# Reading substitutions in a nanobody against NapD

The starting design is a 113-residue nanobody modelled against the β-strands and adjoining loops of the chaperone NapD from Oceanospirillaceae.

Target sequence: MRSPEQYVDSLEGEYHISSVIVQFKQDVHCQVKSGINDIEGAEIRGVDDDQGKMVVVVEHETERGMVSIIDQLKAISGVVNVSLVYHQVDDEQD

Starting nanobody: QVQLQESGGGLVQAGGSLRLSCAASGNTSSLLLMGWYRQAPGKEREFVAAIFRDGDSLYADSVKGRFTISRDNAKNTVYLQMNSLKPEDTAVYYCASLNKGYWGQGTQVTVSS

Computed backbone of the complex, before any changes:
């Protein structure tokens, strides 16, 4: 868990946070989870194995880096779909 | 800025039920994915359940069939109905916005055997 001061102090101008739903083939759920855990900037926040869905939070200092992480998620063997839930407004009026 | 406030925790016998509430206030229009997490002493925080604005829901295997997450979008409130409680469910339960990273302060649930 990261304190608000540490989060704010690490940014110059922008910081990107997205929540995505990763749909995956249930029979390879362990391999998918392991693949996600190997990606810097991605964190599994919830798993429903029966539905083959996970909530994954993606963070990066740049938009390009965030897109790269999402692309890595899509490329994991056993991932069927990655859906963006998050509409980023983190630097809006804060 | 969103504030999340949990309520409804307490002490209950194994096999009993509790209903947790999470009231959200502030700029709540962007709260698309809400959920509950729990943390037992000495353990990492773990996912319990999540619910989308449209009512679709996800559950951890350990609570599926016993817990039901729901939301009332007009009240900006998320609920966790916990039935058939076990001592293993003892934890501090946190409400969270998974798409925005907001967390509540937590409410203690203690299930006695």

All structures and binding effects here come from computation, not experiment. Numbering runs sequentially along each chain, without an antibody scheme.

The binder's Leu33 (CDR1) and Phe52 (CDR2) cover a hydrophobic patch formed by NapD's Ile21, Val55 and Val85, while CDR3 rests on target Tyr86. From the framework, Tyr37 hydrogen-bonds to the backbone of target Arg45, Phe47 lies over Gly46 and Val47, and Lys64 pairs with Asp48 and Asp50.

Each round makes substitutions in the template, the best binder so far.

## Round 1: F52Y

Does F52Y undermine what the template does well? Yes, predicted binding weakens. Phe52 lies against target Ile21 and Val85, whereas the variant cannot be placed reliably. Its added hydroxyl may suit this nonpolar patch poorly, and Phe52 stays.

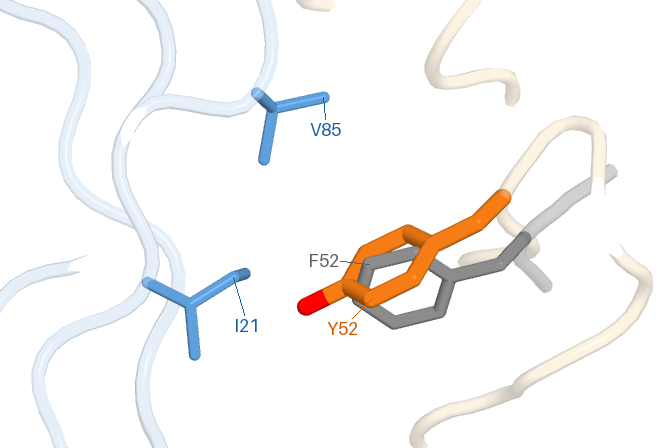
F52Y is shown with the old side chain gray, the new one orange, and target Ile21 and Val85 blue. In every panel, a dashed line is a polar contact in that particular model; the text goes by what most predictions agree on, which may be fewer bonds.

## Round 2: L33I

How does L33I affect recognition of NapD? Predicted recognition improves greatly, and Ile33 joins the template. Leucine touches target Val55, while isoleucine reaches Val85 too. Branching nearer the backbone seems to fit the same bulk more snugly against the two valines.

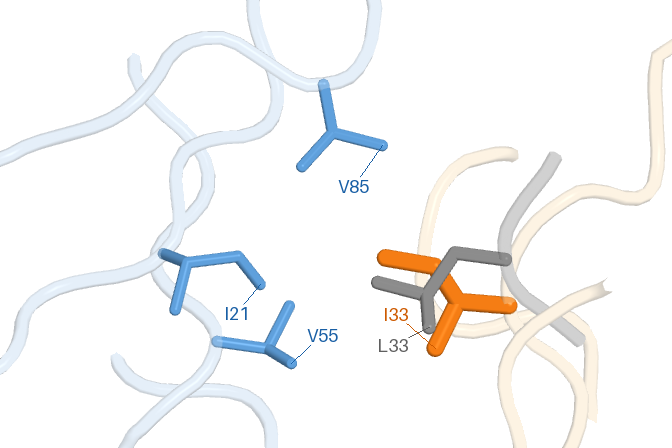
L33I appears beside target Ile21, Val55 and Val85.

## Round 3: L98H

Would L98H make the complex more or less stable? Much less stable, by prediction. Leu98 in CDR3 packs against target Arg45 and Val55 and hydrogen-bonds to Arg45 through its backbone. The variant has no dependable pose, perhaps because a polar ring replaces that packing badly.

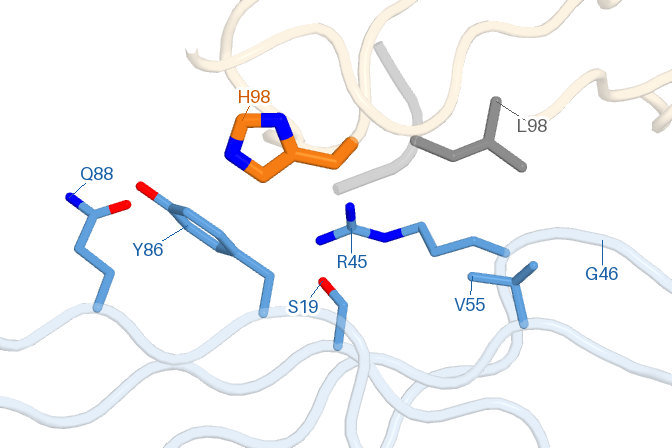
L98H is overlaid on the earlier pose, near target Ser19, Arg45 and Val55.

## Round 4: I33L and L58F

Should I33L with L58F bind worse than the template? Yes, it is expected to bind far worse. Ile33 meets NapD's two valines and Leu58 its Asp48 and Lys53, but the variant's placement is uncertain. Undoing round 2 plausibly costs much, so Phe58 cannot be judged separately.

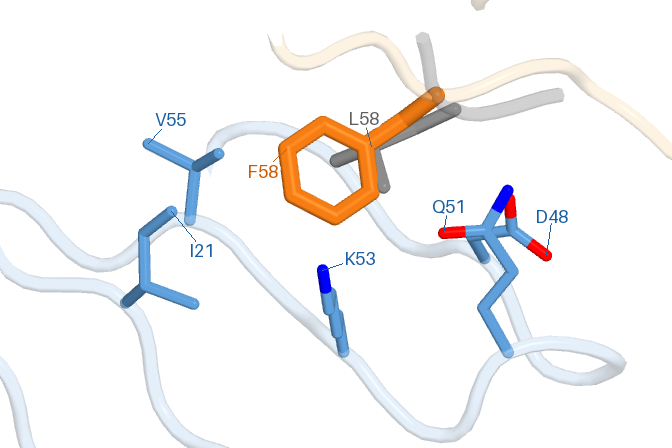
L58F appears with target Ile21, Asp48 and Lys53.

## Round 5: Y59W and L98T

Would Y59W with L98T bind more weakly or more strongly? Far more weakly, the model suggests. Trp59 keeps the backbone hydrogen bond to target Asp48. Thr98 trades leucine's contacts with target Arg45 and Val55 for a hydrogen bond to Ser19, probably a poor exchange. The pose shifts, with binder Asn99 gaining target Tyr86 and binder Lys100 losing its bond to Gln88.

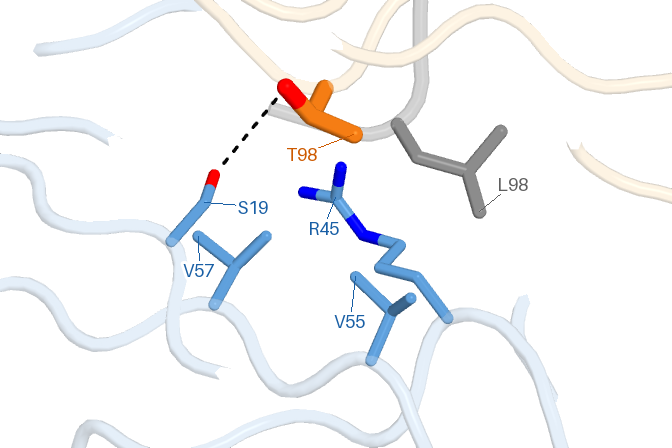
L98T is shown near target Ser19, Arg45 and Val55, with the old binder overlaid on the new pose.

## Round 6: L98I

Is binding enhanced by L98I? No, predicted binding is diminished. Isoleucine preserves the backbone bond and packing with target Arg45 but loses Val55, which may account for the decline. The template still carries only L33I.

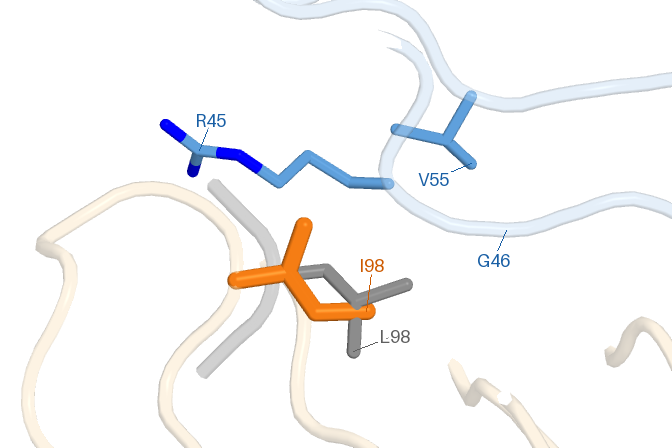
L98I sits beside target Arg45, Gly46 and Val55.

## Round 7: I33Y and N99A

Do I33Y and N99A undermine the template? Yes, severely in the prediction. Ile33 fits against target Val55 and Val85, while Asn99 only grazes Ser19 and Tyr86. No convincing pose emerges for the variant. Tyrosine may crowd the valines, although alanine could share the blame.

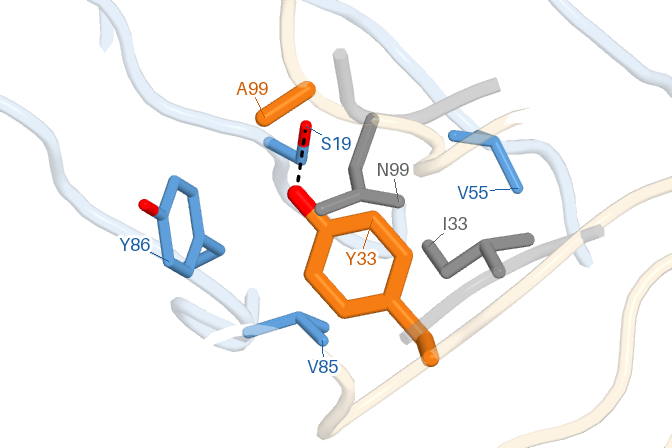
I33Y and N99A appear with target Ser19, Val55, Val85 and Tyr86.

## Round 8: L32Y and F52L

What do L32Y and F52L do to recognition? Modelled recognition improves, and both enter the template. Tyr32 keeps leucine's contact with target Tyr86, now offering an aromatic ring. Leu52 holds target Ile21 but gives up phenylalanine's contact with Val55.

Meanwhile, binder Leu58 gains target Met54 and Val55, and binder Asp61 no longer sits close to the like charge of target Asp50. The interface may settle better, but neither substitution can claim the gain alone.

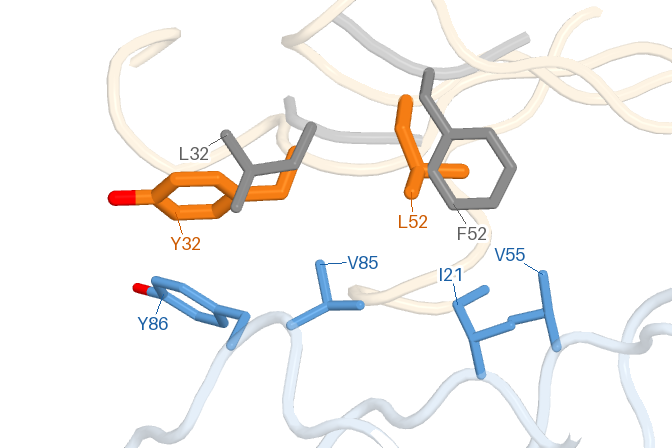
L32Y and F52L appear with target Ile21, Val55, Val85 and Tyr86.

## Round 9: S30R and L52I

With S30R and L52I, is the complex more or less stable? Less stable, as computed. Arg30 packs and hydrogen-bonds with target Tyr86, which serine hardly reaches, and Ile52 adds target Val85 to Ile21. These added contacts do not explain the decline.

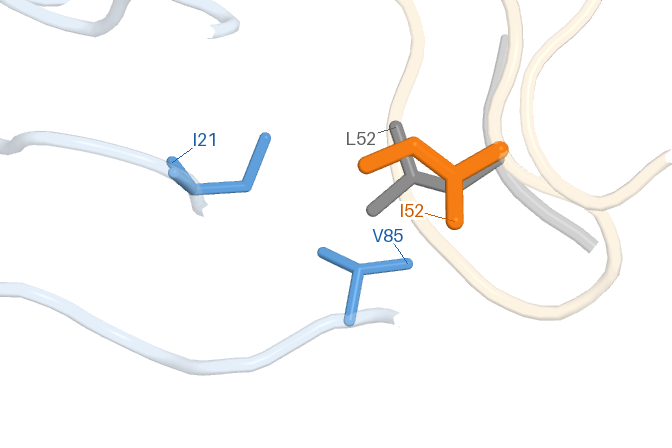
L52I faces target Ile21 and Val85.

## Round 10: S57D and Y59L

Should S57D with Y59L bind worse? No, predicted binding is about the same, and the template stands. The backbone bonds to target Gln51 and Asp48 survive, and Asp57 adds one to Lys53. These positions work through their main chain, which may explain their tolerance.

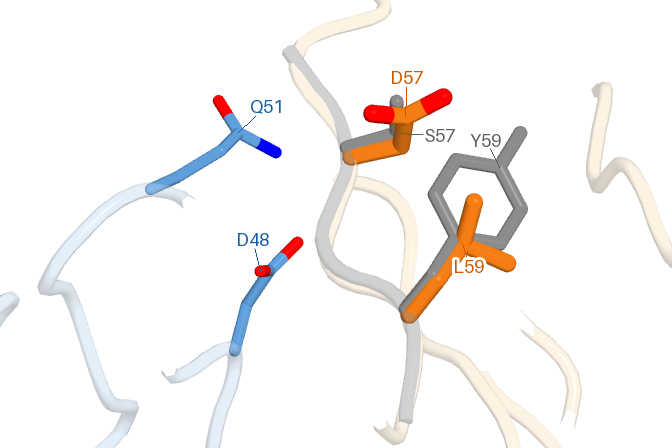
S57D and Y59L lie alongside target Asp48 and Gln51.

## Round 11: L98I

Would L98I weaken or strengthen binding in the present template? Probably neither: the predictions are roughly equal, and Leu98 stays. As in round 6, isoleucine keeps target Arg45 and loses Val55. That loss alone therefore cannot explain both results, and the cost seems to depend on the surrounding design.

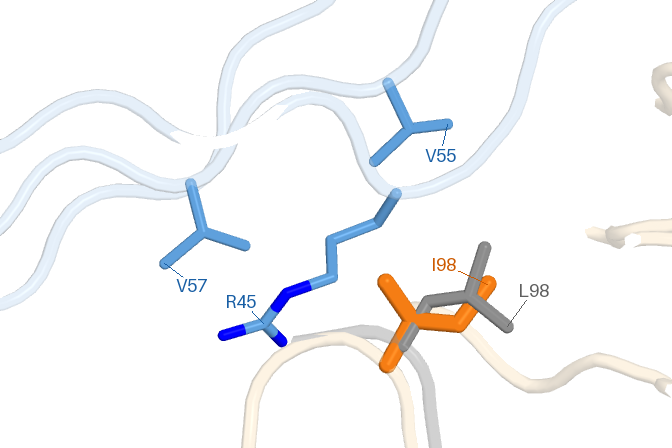
L98I is shown with target Arg45, Val55 and Val57.

## Round 12: Y32L and N99L

Do Y32L and N99L enhance binding? No, computed binding is sharply diminished. Leu32 still touches target Tyr86. Leu99 turns asparagine's glancing contacts into packing with target Ile17, Val57 and Tyr86, and adds a backbone bond to Arg45. The contacts leave the drop unexplained, and either substitution could be responsible.

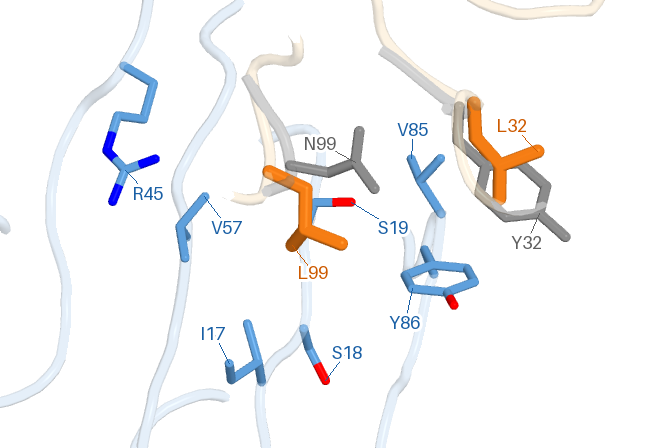
Y32L and N99L appear with target Ile17, Arg45, Val57 and Tyr86.

## Round 13: I33V and L98Q

Do I33V and L98Q undermine the template's hold? Yes, its predicted hold weakens. Val33 only skims target Ser19 and Val85, and Gln98 loses leucine's close contacts with target Arg45 and Val55. Binder Asp61 also nears target Asp50 again. Looser packing and charge repulsion may both contribute.

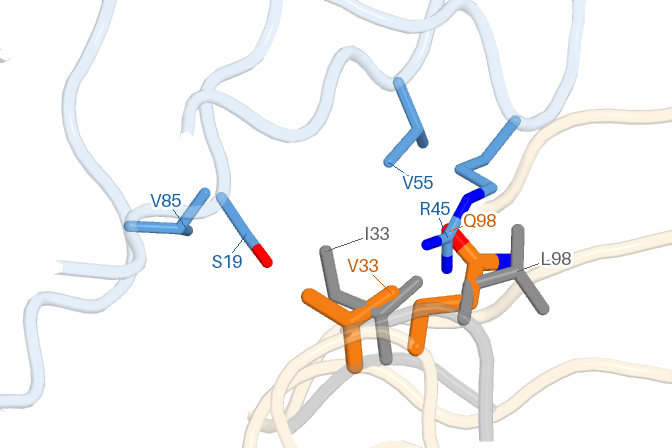
I33V and L98Q appear with target Ser19, Arg45, Val55 and Val85.

## Round 14: L58E and L98K

How does recognition respond to L58E and L98K? It suffers badly in the model. Both leucines pack against NapD, whereas the charged variant finds no trustworthy pose. Repulsion is a plausible cause, since Glu58 would lie near target Asp48 and Lys98 near target Arg45.

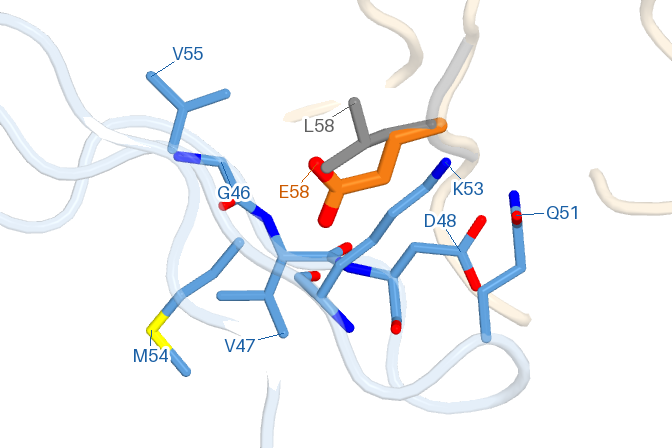
L58E is overlaid on the earlier pose, near target Asp48, Lys53, Met54 and Val55.

## Round 15: L58V and L98F

Would L58V and L98F raise or lower the complex's stability? Predicted stability falls steeply. The variant cannot be positioned with confidence, although both residues remain hydrophobic. Val58 may be too short to span target Asp48, Lys53, Met54 and Val55 as leucine does, or Phe98 too bulky beside target Arg45.

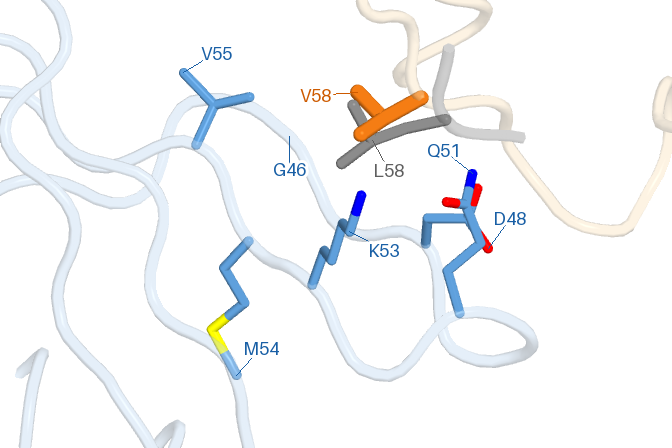
L58V faces target Asp48, Lys53, Met54 and Val55.

## Round 16: L58F

Should L58F alone bind worse than the template? No, it is expected to bind about as well, and Leu58 stays. Phenylalanine keeps leucine's contacts and adds target Ile21. Binder Ser57 and Asn99 gain contacts with target Lys53 and Tyr86 respectively, but binder Ile33 loses Val85. This even result points toward I33L as the main liability in round 4, though the templates differ.

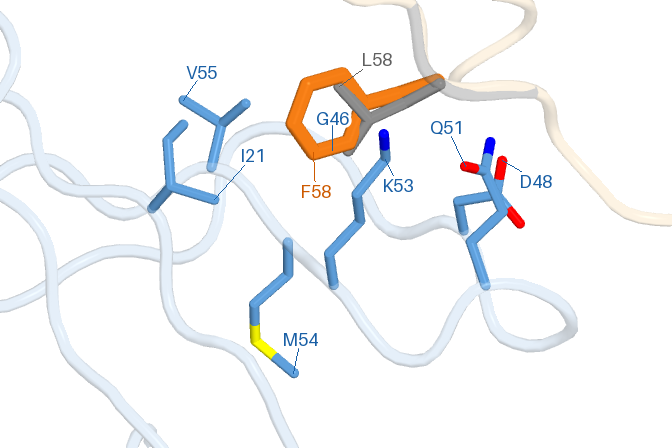
L58F appears with target Ile21, Asp48, Lys53, Met54 and Val55.

## Round 17: G101L and Y102F

Is binding enhanced by G101L with Y102F? Yes, predicted binding is enhanced, and both are kept. Leu101 rests on target Arg45, which glycine scarcely reaches, while binder residue 102 makes no lasting contact in either form.

Binder Asn99 gains a backbone bond to Arg45, and Lys100 packs against target Ile17 and forms a salt bridge with Asp90, although Leu98 loses Val55. Leu101 looks the likelier contributor, but it is not tested alone.

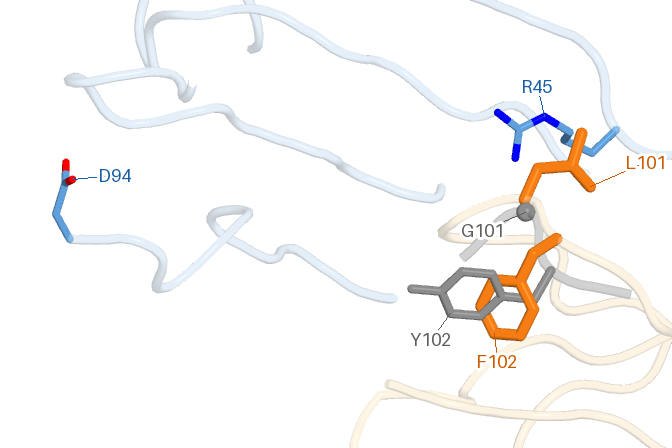
G101L and Y102F appear with target Arg45 and Asp94.

## What NapD asks of a binder

The best design carries L32Y, L33I, F52L, G101L and Y102F, and is predicted to bind far better than the start.

Final nanobody: QVQLQESGGGLVQAGGSLRLSCAASGNTSSLYIMGWYRQAPGKEREFVAAILRDGDSLYADSVKGRFTISRDNAKNTVYLQMNSLKPEDTAVYYCASLNKLFWGQGTQVTVSS

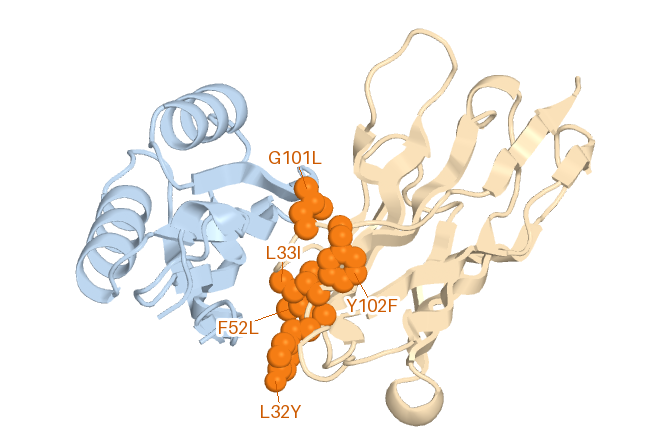
The final complex shows NapD in pale blue and the binder in pale orange, with side chains that differ from the start as orange spheres.

The predictions favor closely fitted nonpolar side chains over NapD's strands. The clearest case is binder Ile33 on target Val55 and Val85, accompanied by Leu52 on Ile21 and leucine or phenylalanine at binder position 58. Binder Leu98 and Leu101 pack against target Arg45, and Tyr32 meets target Tyr86.

Polar contacts surround this core. Binder positions 57 and 59 supply backbone bonds and tolerate some side-chain change. Binder Asp56 pairs with target Lys53, Lys64 with target Asp48 and Asp50, and Lys100 with target Asp90.

The predictions disfavor tyrosine at binder position 52, replacing Ile33, and polar or aromatic residues at 98, though much of this evidence comes from paired substitutions. They also suggest keeping like charges away from target Arg45, Asp48 and Asp50. Extra contacts alone do not guarantee better predicted binding.